A tryptophan on a loop near the C-terminus was the most distinctive residue of this site. The target was a peptidase M15B domain-containing protein from Actinomycetes, and the binder a 94-residue helical minibinder. Every complex here was a computer model, so the outcomes were predictions rather than measurements.

Target: MPSWLSTCRTTAQESTTPNGQIPDASLCELPDGFHLRGDAAAAWARLSAAYKSRFEDQPCLTDGYRDLASQQRLYAVKPGLAAQPGTSNHGWGVAVDLCGGVETFGTDQYVWMLENAERFGWESPAWARSGGSRPEPWHWEYIEGTR

Starting binder: SEEERKELRKVAIAALFNGYKSAYLNDDGKLDINEILEVAEVTISDKQREVFEKYKDKIKKVLEDLLKGAKTKEEALEILRNEMEAVKDGELFF

The predicted pose of the binder on its target:
Amino acid sequence: MPSWLSTCRTTAQESTTPNGQIPDASLCELPDGFHLRGDAAAAWARLSAAYKSRFEDQPCLTDGYRDLASQQRLYAVKPGLAAQPGTSNHGWGVAVDLCGGVETFGTDQYVWMLENAERFGWESPAWARSGGSRPEPWHWEYIEGTR
Amino acid sequence: SEEERKELRKVAIAALFNGYKSAYLNDDGKLDINEILEVAEVTISDKQREVFEKYKDKIKKVLEDLLKGAKTKEEALEILRNEMEAVKDGELFF
């Protein structure tokens, strides 16, 4: 278990906080400065260890939790790049955007993620896969957090 | 400094990734570099934001130079992906 996880509450919890309005103190901060819901962070840590074993690097993150104000700015800048404010799974702290090869369909990194992420509780949702309605190979979601 | 270079690398990757994402989702392949940088700024940490502001004009120039030779969406995607890999491996364009 990485040391940064020991200060996080990692059990699943019901949330009464609206999408994108979760205080940072209620989320788990990753070493790279992104935030995730505590159970998603614990699952991500296990996935990250396996990924590092395969590729000798941690997954390359470019986003995690996104608050409502940030989602509103993204939507205002380019509506085609962002979900409507209040609807993004980034607003629940259960989604990540990845780089380092995962952002491109068919790379060793992307294929490894497709083959392995689900056993750690993470998935590329069907809409984000090649052939989906809005293909985004970089976008991954914690399964328990997307109900 | 060494710490500043580490943060600059992260900021450069954020800018490049948002360029990649924009090119990927844009059917006509036309890219707005100012828009890309505005999006990148939203996704970085507060610590990285200070470095972003310090180097924003240089990052913009690098993106403009990288992309001016791209004639297709596929070329833009390849250029941005290759540059992200180079920066990740320690080749900073400053």

At the start, Phe17, Lys21, Tyr24 and Leu25 of the binder's helix 1 surrounded that tryptophan, Trp138. Helix 2 lay along the target's Ser70, Arg73, Leu74 and Val77, and helix 4 reached its Glu103 and Thr104. Each mutant was built on and compared with the current lead, initially this design.

Following Lys10Ile, the complex was predicted to be about equally stable. The helix 1 lysine had no steady contact, and isoleucine only grazed the target's Asp32, so the lead stayed unchanged.

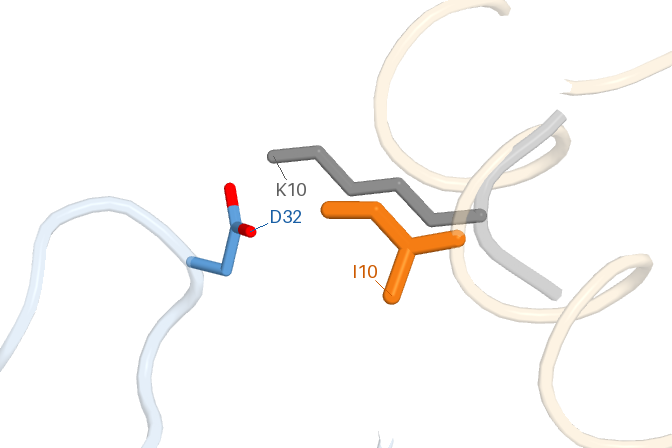
Lys10Ile beside the target's Asp32, with the old side chain gray, the new one orange and target residues blue. In every panel, a dashed line is a polar contact in that particular model; the text counts only contacts that most of the models share.

What Tyr24Phe+Lys88Gln did to predicted binding was strengthen it, making this the current lead. Phe24 kept the tyrosine's contacts with the target's Phe105, Pro137 and Trp138 and added Pro135, a nonpolar patch that plausibly suited a ring without a hydroxyl. In helix 4, Gln88 gave up a salt bridge to the target's Asp57. Elsewhere, the binder's Ile13 met the target's Cys99, and its Ser45 hydrogen-bonded to the target's Asp32 backbone. Neither mutation could be credited alone.

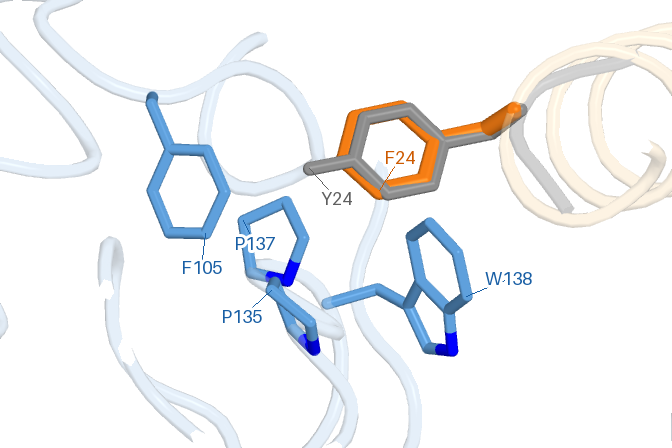
Tyr24Phe among the target's Phe105, Pro135, Pro137 and Trp138.

For this binder, Phe24Tyr+Leu25Ile+Glu35Pro greatly hindered modeled binding. Tyr24 left the Trp138 patch for the target's Lys78, Ile25 lost the leucine's hold on the target's Leu81 and Trp138, and Pro35 in helix 2 only brushed the target's Val77. Tyrosine had occupied the patch in the starting design, so I suspected the other two mutations, both less favorable in helices.

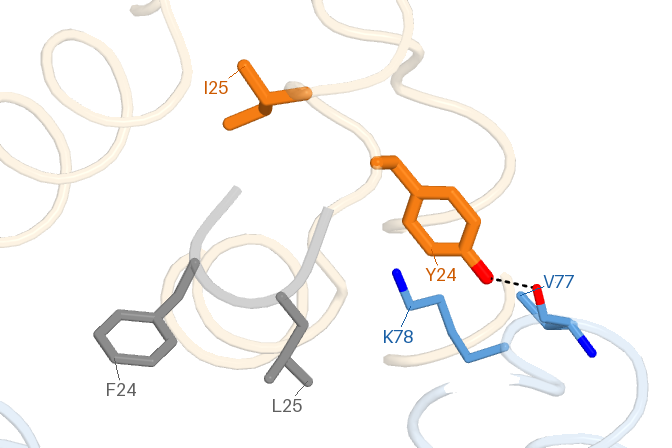
Phe24Tyr and Leu25Ile with the target's Val77 and Lys78, the old binder overlaid on the new pose.

Phe24Ala+Glu35Ile+Glu41Met was modeled next, and it appeared to impair binding. Ala24 reached only Trp138 of the target's patch, Ile35 kept the target's Lys78 but lost Val77, and Met41 in helix 2 made no steady contact. Removing the ring was a likely cost, though it was not isolated.

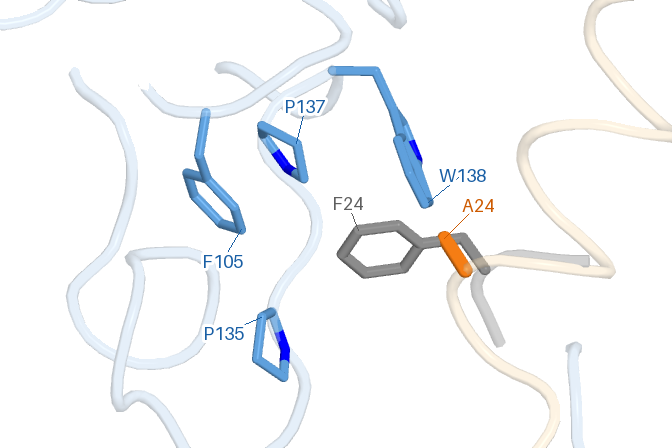
Phe24Ala against the target's Phe105, Pro135, Pro137 and Trp138.

Following Ser45Asp+Met84Lys, the predicted complex was far less stable. Ser45, in the loop after helix 2, had touched the target's Asp32 and Gly33. Aspartate lost both, perhaps repelled by Asp32. In helix 4, Lys84 replaced methionine's packing against the target's Glu103 with a salt bridge, which did not rescue the mutant.

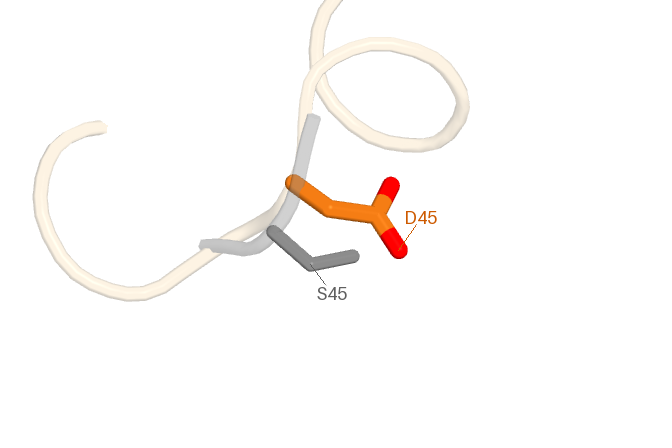
Ser45Asp, with the old binder overlaid on the new pose and no target residue close enough to draw.

What Leu25Asp+Gln48Asn did to computed binding was weaken it severely. No reliable placement of the binder emerged, so there were no new contacts to read. Gln48 in helix 3 had been peripheral, whereas Leu25 had rested on the target's Leu81 and Trp138, where a carboxylate would probably be costly to bury.

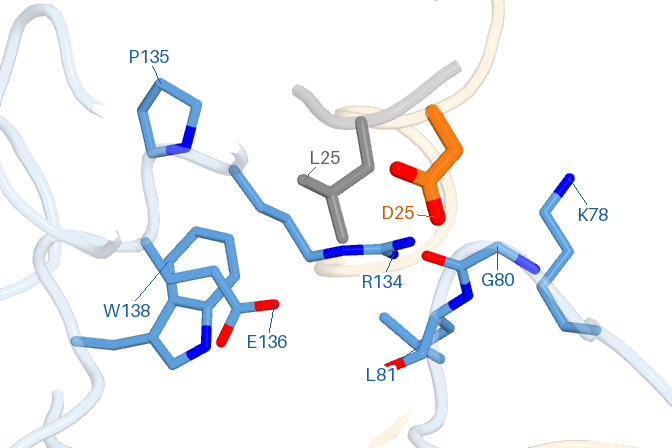
Leu25Asp with target residues including Leu81, Glu136 and Trp138.

Tyr20Asn+Val42Met+Gln88Trp badly hindered predicted binding, again leaving the binder's position uncertain. Tyr20 in helix 1 had leaned on the target's Glu103 and hydrogen-bonded to Thr104, while Val42 in helix 2 had nestled among the target's Ser70, Arg73 and Leu74. Gln88 had made only glancing contact. Lost reach at 20 or added bulk at 42 or 88 could have been responsible.

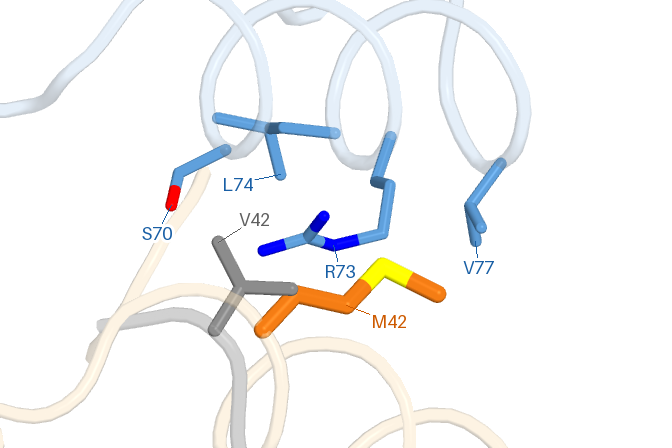
Val42Met with the target's Ser70, Arg73, Leu74 and Val77.

In the model, Ser22Leu appeared to enhance binding, and it became the current lead. The helix 1 serine had no steady partner, but leucine reached the target's Lys78 and Leu81, and the binder's Val39 also gained Leu81. The benefit probably came from covering more of this hydrophobic surface.

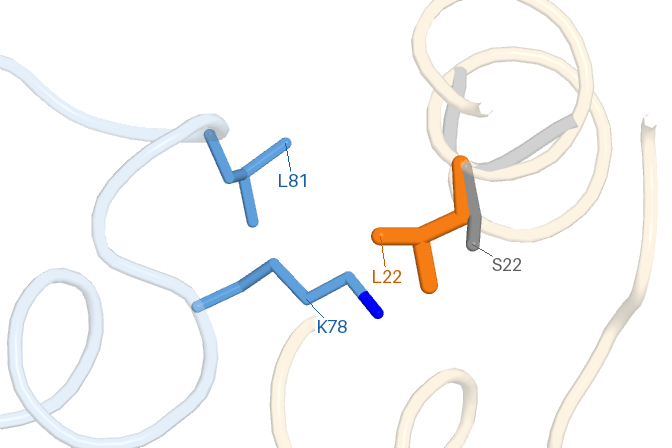
Ser22Leu beside the target's Lys78 and Leu81.

Following Glu38Trp, the modeled complex was less stable. This helix 2 position kept the target's Val77 and added Arg73, but the binder's Glu41 lost its salt bridge to that arginine. The indole may have disrupted a pairing worth more than its own packing.

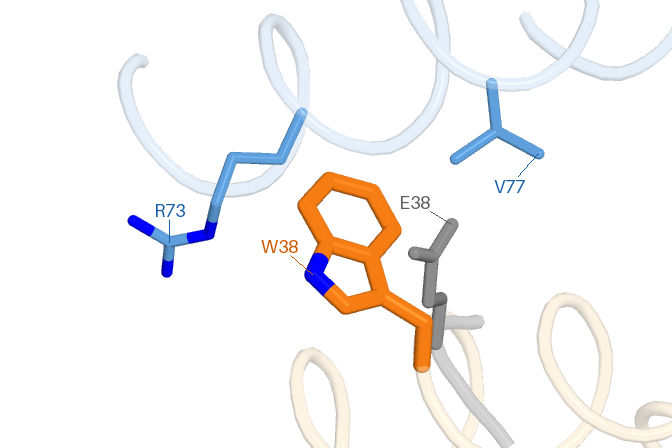
Glu38Trp beside the target's Arg73 and Val77.

What Glu35Asp+Thr43Arg did to expected binding was weaken it sharply. The shorter Asp35 lost the salt bridge that glutamate now made with the target's Lys78. In helix 2, Arg43 paired with the target's Asp63, but gave up Leu74 and approached the positive Arg66, which may have offset the new attraction.

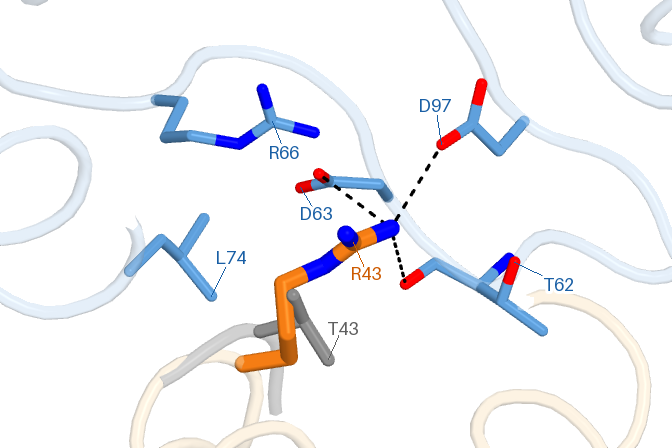
Thr43Arg among target residues including Asp63, Arg66 and Leu74.

For this binder, Ser45Asn+Lys47Pro hindered predicted binding. Asn45 hydrogen-bonded to the backbone of the target's Gly33 instead of Asp32 and stopped packing against Gly33 and Phe34. Pro47 in helix 3 lost the lysine's hydrogen bond to the target's Pro31 backbone. Together they seemed to loosen the fit along this stretch.

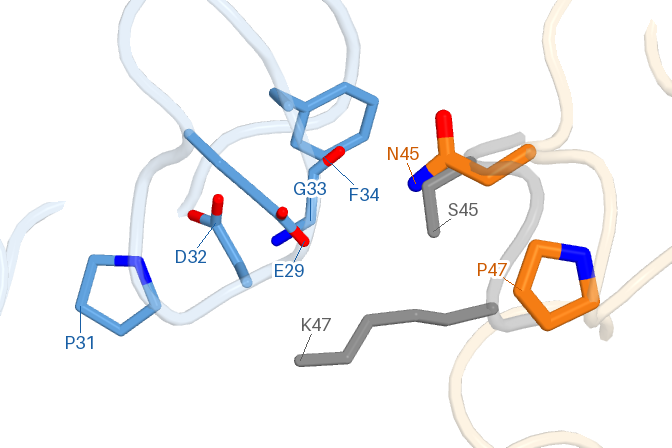
Ser45Asn and Lys47Pro beside the target's Pro31, Asp32, Gly33 and Phe34.

Modeling Glu35Ala+Val42Lys+Gln48Glu suggested greatly impaired binding. Ala35 could not pair with the target's Lys78, while Glu48 stayed marginal. Lys42 lost the target's Ser70 and Leu74 and brought a positive charge up to Arg73, which also lost its bridge to the binder's Glu41. The charge changes at 35 and 42 both looked unfavorable.

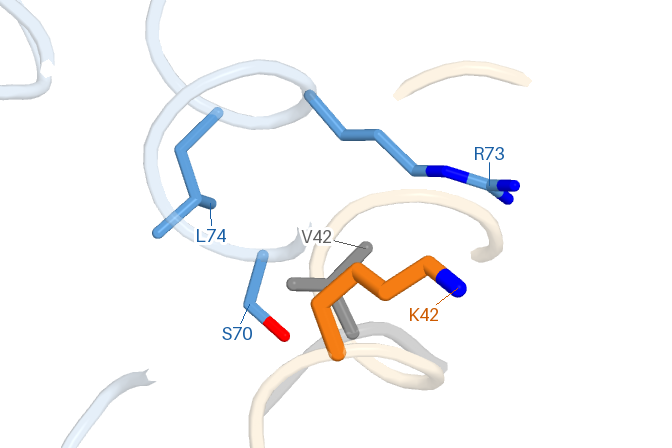
Val42Lys with the target's Ser70, Arg73 and Leu74.

Following Glu41Pro, the computed complex was less stable. The salt bridge to the target's Arg73 vanished, and the binder's Arg49 came near that like charge. Proline may also have distorted helix 2, whose Thr43 lost the target's Asp63, so the bridge was not necessarily the whole explanation.

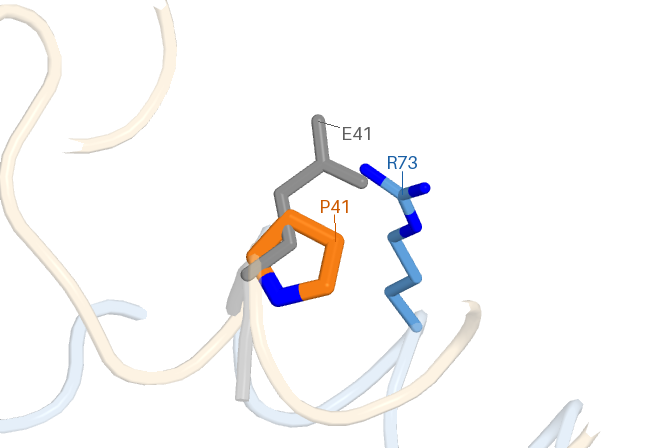
Glu41Pro opposite the target's Arg73.

What Lys21Glu+Phe24Trp+Arg81Thr did to predicted binding was weaken it greatly. Trp24 kept the ring's contacts and added a hydrogen bond to the target's Pro135 backbone, although the binder's Leu25 lost Trp138. Glu21 forfeited a salt bridge to the target's Asp97, and Thr81 in helix 4 forfeited one to the target's Glu103. Those losses plausibly outweighed any relief of repulsion between Lys21 and the target's Arg66.

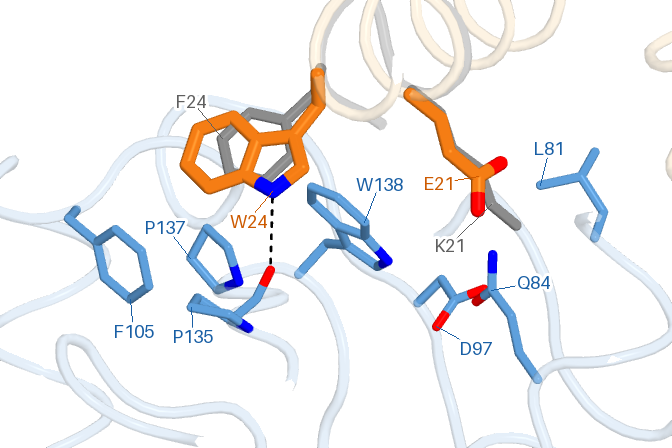
Phe24Trp and Lys21Glu among target residues including Asp97, Phe105, Pro135 and Trp138.

Leu25His+Val42Ile+Glu85Gln helped modeled binding and became the current lead. His25 left the target's Leu81 but kept Trp138, reached Arg134 and hydrogen-bonded to Glu136. Ile42 retained valine's partners, position 85 in helix 4 had no steady contact before or after, and the binder's Tyr20 gained Trp138. Histidine's mix of ring packing and polarity was an appealing explanation, but it was not tested alone.

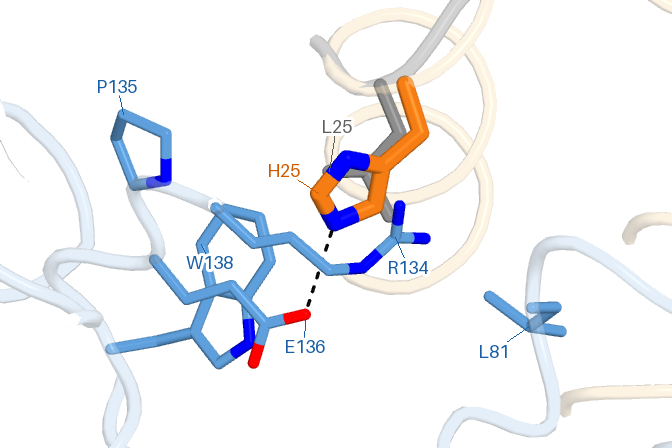
Leu25His among the target's Leu81, Arg134, Pro135, Glu136 and Trp138.

When modeled, Ser45Pro+Glu64Lys appeared to leave binding about the same, and it was not kept. Pro45 lost the hydrogen bond to the target's Asp32 but still lay against Gly33 and Phe34, while position 64 in helix 3 stayed out of contact. A compact fit at 45 thus seemed more important than that bond.

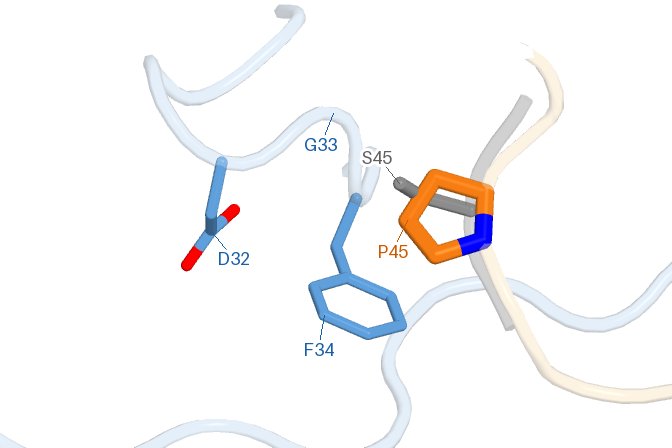
Ser45Pro beside the target's Asp32, Gly33 and Phe34.

The best design carried Ser22Leu+Tyr24Phe+Leu25His+Val42Ile+Glu85Gln+Lys88Gln. It was predicted to bind far better than the start, with a confidently modeled interface.

Final binder: SEEERKELRKVAIAALFNGYKLAFHNDDGKLDINEILEVAEITISDKQREVFEKYKDKIKKVLEDLLKGAKTKEEALEILRNEMQAVQDGELFF

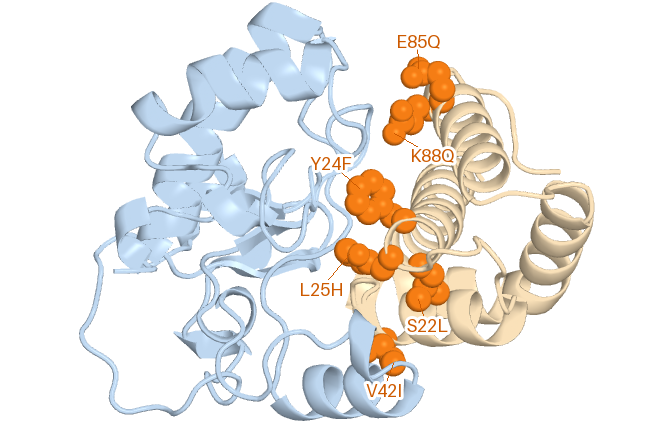
The whole final complex, with the target pale blue, the binder pale orange and side chains changed from the start as orange spheres.

Overall, the predictions favored surrounding the target's Trp138 with rings from helix 1: Phe17, Tyr20, Phe24 and His25, the last also bonding to the target's Glu136. They favored leucine at binder position 22 against the target's Leu81, valine or isoleucine at 42 against its Leu74, and a compact, uncharged residue at 45. Ser22Leu was the only gain traced to a single mutation.

Around that core, the preferred designs kept the binder's Lys21 and Arg81 opposite the target's Asp97 and Glu103, and its Glu35 and Glu41 near the target's Lys78 and Arg73. The predictions disfavored tryptophan at binder position 38 and proline at 41. With less certainty, since they came in combinations, they also disfavored alanine at 24, aspartate at 25 or 45, and positive residues at 42 or 43 near the target's arginines.